# Mutations in a minibinder against a DjlA domain protein

The target is the co-chaperone DjlA N-terminal domain-containing protein from Aeromonadales.

Target sequence: MIKRLKQWLSGPKHEPPLPMQEEVAVAALLSEVMLADGVASNRERQQLESLLARLFGQTSAEVHDWLEQGRARQEEAVSLFEFTTHLKALPVPQREAILLALWQMALADGELDPQEEAIVRQVADLLYIPHSRYIRLKHQAEKPSGG

Starting binder sequence: SPSSAKLTKRSAAKILRAFLRLLLEFREQRREQYRREGEYTEENVRRASRFAFKMALGMVAALIEIRASQ

This is the structural model for those sequences.
Amino acid sequence: MIKRLKQWLSGPKHEPPLPMQEEVAVAALLSEVMLADGVASNRERQQLESLLARLFGQTSAEVHDWLEQGRARQEEAVSLFEFTTHLKALPVPQREAILLALWQMALADGELDPQEEAIVRQVADLLYIPHSRYIRLKHQAEKPSGG
Amino acid sequence: SPSSAKLTKRSAAKILRAFLRLLLEFREQRREQYRREGEYTEENVRRASRFAFKMALGMVAALIEIRASQ
């Protein structure tokens, strides 16, 4: 009885971390995006690994291991509802910053075709960005950087 | 949203996970369209995949900036 009570008082404060299911799922999907059709150079892959390390507070070696493990795994479906739920929790300026970054990256190589623009518009709708703001953000992204 | 919660690593991962799935679905729809239209070429397939990669990179960069500024 005394040993059992001590166990309860010492409880799960030192519970081992649960596996980071979301990070593994991200690695699987990102590996599929990066490895398709030779679209990312070795330098771009290393850059992305470094950015992921910054985003998740991991080392580049840990991110590399995630990406290698993710390549071997199947990802369970994630509903569009879950995507909008997490995005809606962000303040408006952050949701607009996301859309601006997507526009800037999309336009980096030249003009978009209508179907590529439609994806950016779909994201704006999921972010609940009003049409007038969408237009202003598009114009902002079309300007030379540096403002 | 009246909730001004900070973007956590877990929330960032969930956003990125869902966005990457959207990008892969877009890529597959473009490939299917090219097949139907007789335009399934190496150039067109690469364009669709390159766009998905750029959009993924843009989302990661945005999430980094949000976390750094909050």

All structures and binding changes described here are computational predictions, not experimental observations.

## Step 1: F51V and A62F

Consider F51V with A62F. Do they raise, lower, or preserve predicted binding relative to the starting design, our first reference?

Result: They lower it. In binder helix 2, Phe51 rests against target Ala106, Leu112 and Glu116, whereas valine reaches only Gln115 and Glu116. Binder Phe62 keeps target Ile98 and adds Ala97 and Ala101. Losing the ring at 51 may be the cost, but neither mutation is tested alone.

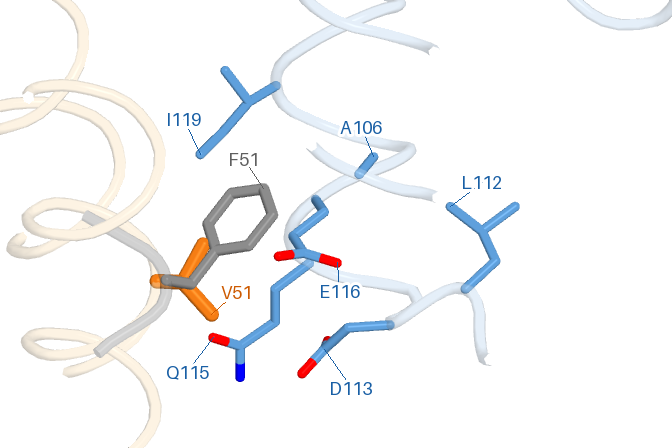
F51V, with the old side chain gray, the new one orange, and target residues, including Ala106, Leu112 and Glu116, blue. Each close-up shows one of several predicted models, with close polar atoms joined by dashes; a bond that most other predictions lack is treated as absent in the text.

## Step 2: R21T and A62S

With R21T and A62S, is the binder predicted to become less sticky toward the target?

Result: No, about equally sticky, so the reference stays. In binder helix 1, Arg21 forms a salt bridge with target Glu75 and a hydrogen bond to the Glu76 backbone. Threonine simply touches target Ala77, suggesting those polar links are dispensable. Binder Ser62, like alanine, meets target Ile98.

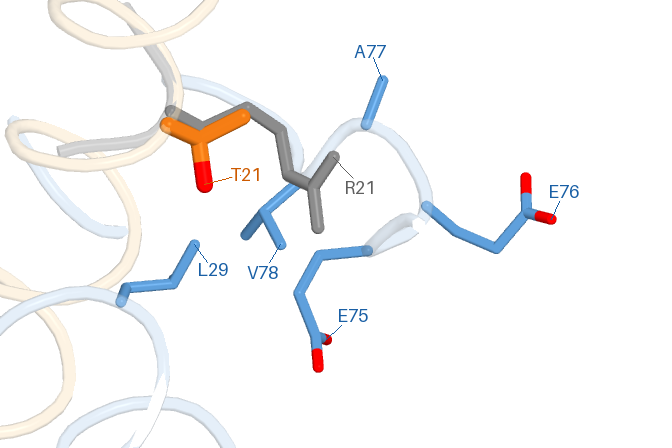
R21T beside target Glu75, Glu76 and Ala77.

## Step 3: A18G and M59I

Do A18G and M59I make this binder stickier in the model?

Result: Yes, stickier, and this variant becomes the reference. Binder Ala18 sits against target Phe83, which glycine only grazes. Binder Ile59 keeps methionine's contact with target Leu102 but drops Ile98. Meanwhile, binder Phe19 exchanges target Leu102 for Leu87 and Ile98, so the pair may let that ring settle better among hydrophobic neighbours.

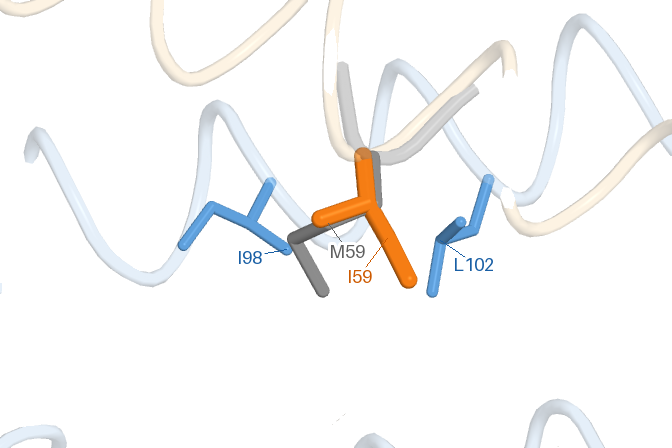
M59I beside target Ile98 and Leu102.

## Step 4: K9L and R17I

Do K9L and R17I push the predicted affinity up or down?

Result: Neither direction, it seems, and the reference stays. Binder Leu9 touches target Phe56 as lysine does. Replacing binder Arg17 removes salt bridges to target Glu22 and Glu75, but isoleucine lies against Glu22, Ala25, Val26, Leu29 and Val78. This largely nonpolar contact may compensate, as may a new bridge from binder Arg10 to target Glu22.

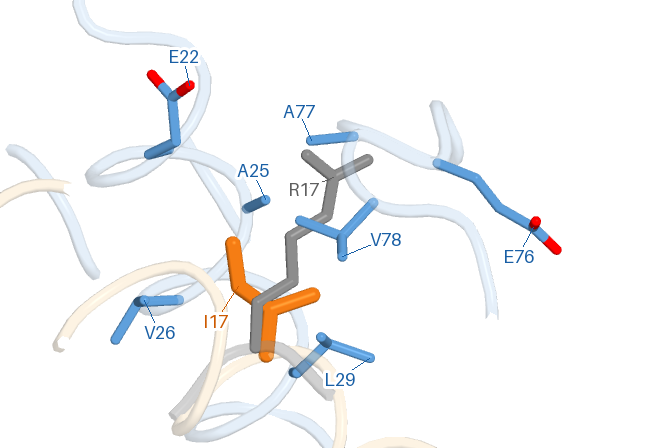
R17I among target Glu22, Ala25, Val26, Leu29 and Val78.

## Step 5: I59L and R67A

Do I59L and R67A reduce predicted binding?

Result: Yes, they reduce it sharply and are discarded. In the reference, binder Ile59 contacts target Leu102, while binder Arg67 just brushes target Leu55. The model cannot place the variant reliably, so contacts cannot explain the drop or assign it to either mutation.

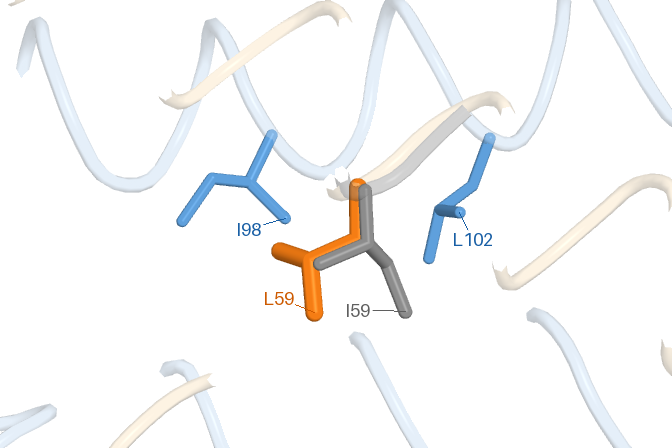
I59L, laid onto the reference pose, beside target Ile98 and Leu102.

## Step 6: I64V

Consider I64V. Does it raise, lower, or preserve computed binding?

Result: It raises it, and Val64 joins the reference. Both side chains at this helix 2 position touch target Leu51, Arg54 and Leu55. With valine, binder Val60 also reaches target Leu48, and binder Arg67 settles against target Leu55. Trimming one carbon probably lets the helix fit more snugly.

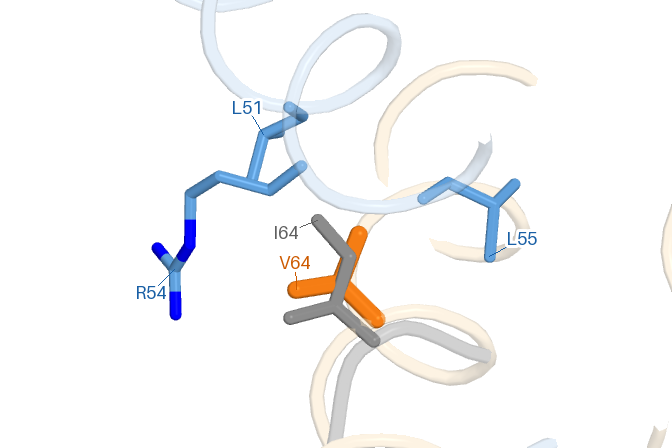
I64V beside target Leu51, Arg54 and Leu55.

## Step 7: R67P

With R67P, is the binder expected to become less sticky?

Result: Yes, less sticky, so arginine stays. Near the end of helix 2, binder Arg67 leans on target Leu55 and hydrogen-bonds to its backbone. Proline does neither and only skims target Gln94. It also tends to distort helices, which may be why binder Ile66 shifts from target Ile98 to Leu90.

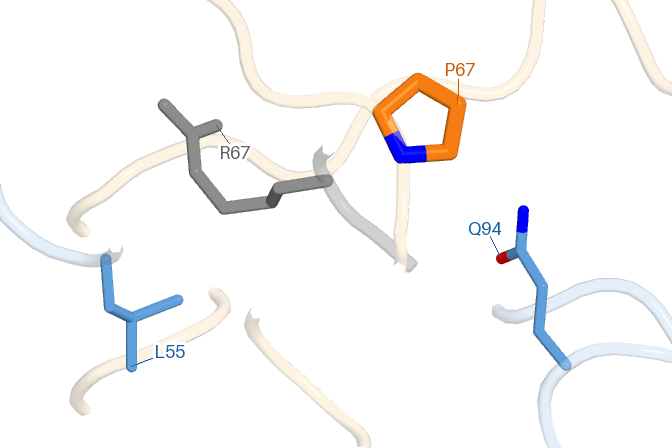
R67P with target Leu55 and Gln94.

## Step 8: S11L

Does S11L make the modelled binder stickier?

Result: No, about equally sticky, and it is not kept. Binder Ser11, in helix 1, touches target His86 and hydrogen-bonds to it. Leucine keeps the contact without the bond, suggesting that the bond adds little or that nonpolar surface replaces it.

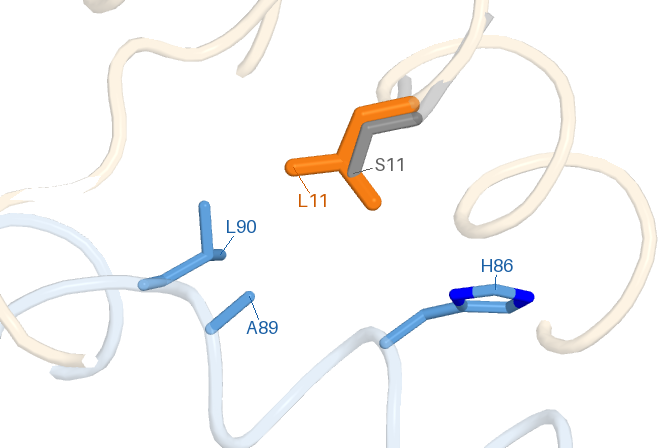
S11L beside target His86, Ala89 and Leu90.

## Step 9: R17I and L20F

Would you expect R17I and L20F to push computed affinity up or down?

Result: Neither, it seems, so the reference stands. Binder Ile17 keeps arginine's neighbours but loses the salt bridge to target Glu22, which binder Arg10 again picks up. Binder Phe20 meets target Leu29 and Leu30 just as leucine does, so this greasy patch appears to accept a ring without rewarding it.

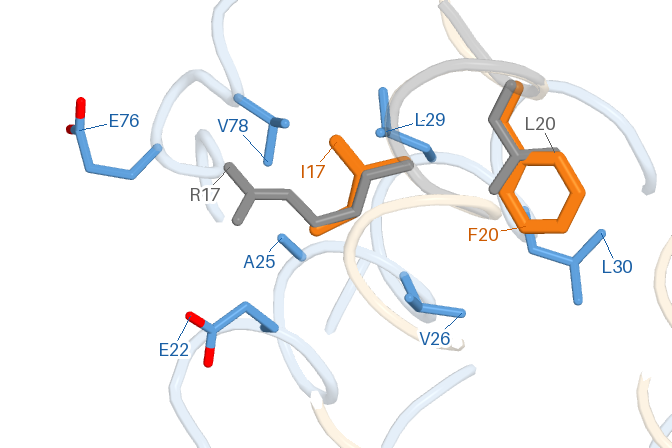
R17I and L20F with target Glu22, Val26, Leu29 and Leu30.

## Step 10: L7E and F19L

Do L7E and F19L reduce modelled binding?

Result: Yes, greatly, and both are dropped. Binder Phe19 spans target Phe83, Leu87, Ile98 and Val123, while leucine retains only Phe83. Binder Leu7, in a loop, hardly reaches target Leu90, and glutamate finds no lasting partner. An underfilled hydrophobic pocket at 19 seems the likelier cause, though the mutations are not separated.

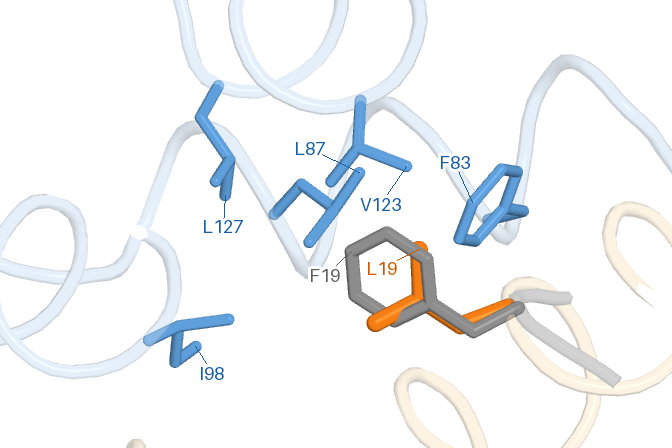
F19L among target Phe83, Leu87, Ile98 and Val123.

## Step 11: K9S and F19W

Consider K9S with F19W. Is predicted binding raised, lowered, or preserved?

Result: Lowered, so the reference stays. Binder Trp19 keeps target Phe83, Leu87 and Val123 but trades Ile98 for Leu127. Binder Lys9 rests on target Phe56, which serine scarcely reaches. The bulkier ring may fit the pocket less well, although the shorter side chain at 9 could contribute.

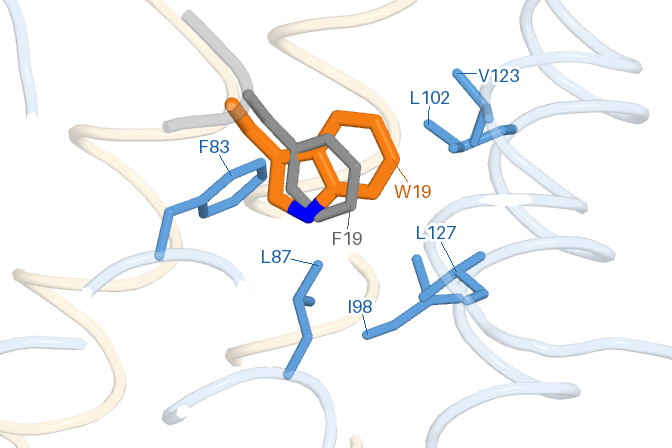
F19W among target Phe83, Leu87, Ile98, Val123 and Leu127.

## Step 12: L57M and L63Y

With L57M and L63Y, does the binder become less sticky in the model?

Result: Yes, less sticky, and both leucines stay. Binder Leu57 touches target Leu48 and Met105, whereas methionine keeps only Leu48. Binder Tyr63 retains target Leu55 and adds Ile98, but binder Arg67 loses its hydrogen bond to target Leu55. Either mutation could disturb the fit of helix 2.

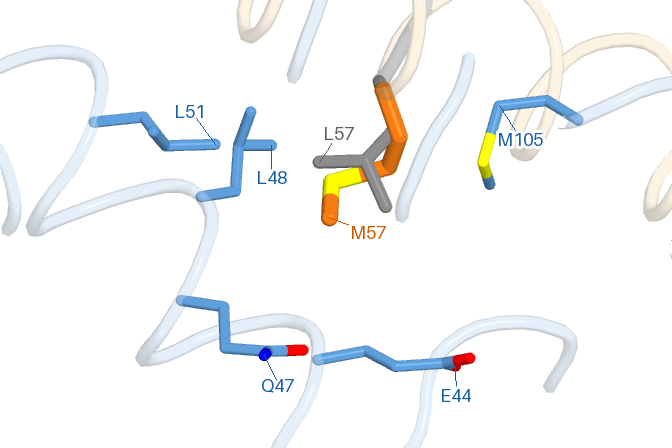
L57M beside target Leu48, Leu51 and Met105.

## Step 13: R10S and F26W

Are R10S and F26W predicted to make this binder stickier?

Result: Yes, stickier, and both enter the reference. Binder Trp26 keeps phenylalanine's contacts with target Glu116 and Ile119, and also lies against Gln115 and hydrogen-bonds to its backbone. Tryptophan's larger ring and NH donor plausibly help. Binder Arg10 has no stable partner and Ser10 only grazes target Glu22, but that mutation may share the credit.

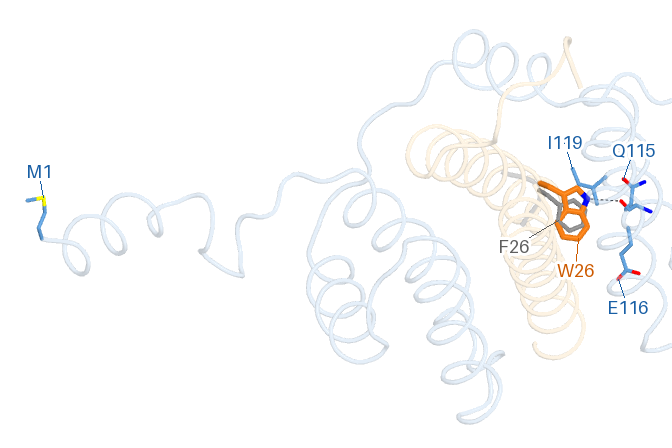
F26W beside target Gln115, Glu116 and Ile119.

## Step 14: K9A and K14A

In your view, do K9A and K14A move predicted affinity up or down?

Result: Neither direction, it seems, and the lysines stay. Binder Ala9 gives up target Phe56 but makes a backbone hydrogen bond to target Glu15. Binder Ala14 still touches target His86, losing the Glu22 salt bridge and the Glu82 contact. Neither positive charge appears essential.

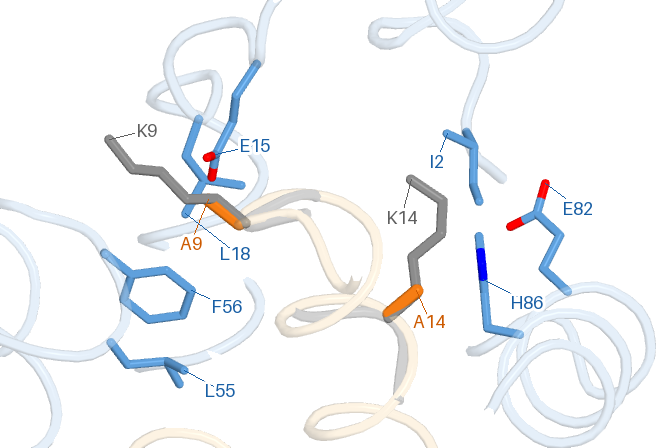
K14A and K9A with target Glu15, Phe56, Glu82 and His86.

## Step 15: S11K and I15H

Do S11K and I15H reduce computed binding?

Result: Yes, they reduce it and are set aside. Binder Lys11 loses serine's hydrogen bond to target His86, a loss tolerated in step 8. Binder His15 touches target His86, Leu87 and Leu90, as isoleucine does. A polar ring may suit those leucines poorly, though the new charge at 11 could also matter.

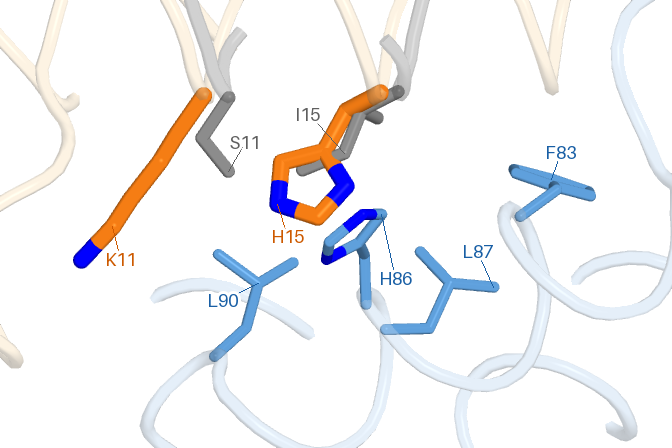
I15H and S11K with target His86, Leu87 and Leu90.

## Step 16: Q33H

Consider Q33H. Does it raise, lower, or preserve predicted binding?

Result: It roughly preserves it, and the reference stays. Binder Gln33, in helix 1, touches target Gln115, while histidine makes no lasting contact. Binder Arg30 also loses its salt bridge to target Asp113, so both interactions seem to add little.

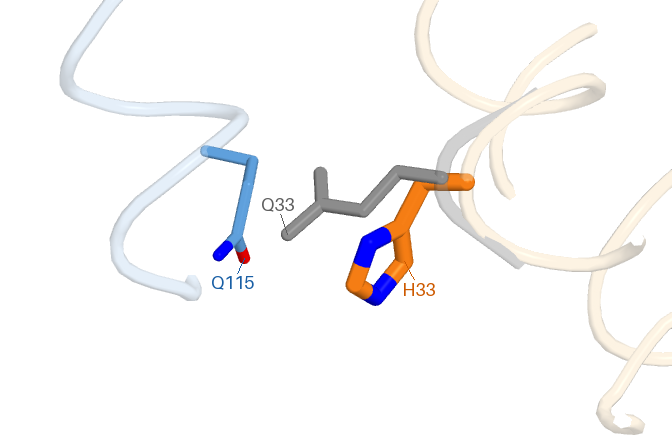
Q33H near target Gln115.

## The best design and what the target wants

The best design is the step 13 variant, carrying R10S, A18G, F26W, M59I and I64V. It is predicted to bind far better than the start, with a confidently modelled interface.

Final binder sequence: SPSSAKLTKSSAAKILRGFLRLLLEWREQRREQYRREGEYTEENVRRASRFAFKMALGIVAALVEIRASQ

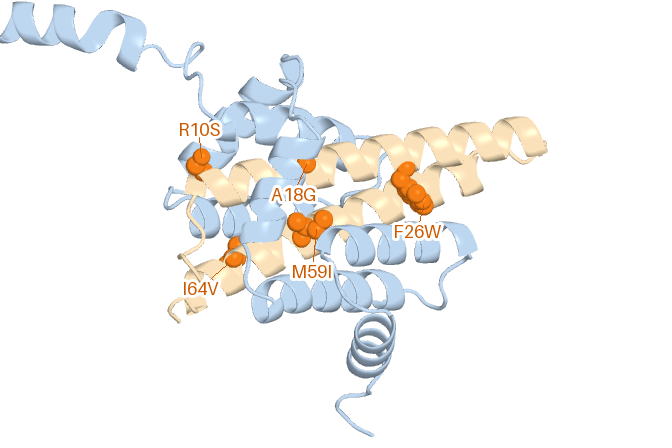
The whole final complex, with the target pale blue, the binder pale orange, and side chains that differ from the start as orange spheres.

The predictions favor closely fitted hydrophobic side chains on both binder helices. On helix 1, they favor isoleucine at 15 against target Leu87 and Leu90, phenylalanine at 19 among target Phe83, Leu87, Ile98 and Val123, and tryptophan at 26 beside target Gln115 and Ile119.

On helix 2, they favor phenylalanine at 51 near target Leu112, leucines at 57 and 63, and isoleucine at 59 against target Leu102, paired with glycine at 18. Around target Leu55, they prefer valine to isoleucine at 64 and arginine to proline at 67. Only these last two preferences rest on single mutations.

The salt bridges from binder positions 14, 17 and 21 appear replaceable. The predictions argue against proline at 67 and, on evidence from paired mutations, against resizing the ring at 19, shrinking 51, a polar residue at 15, leucine at 59, and bulky rings at 62 or 63.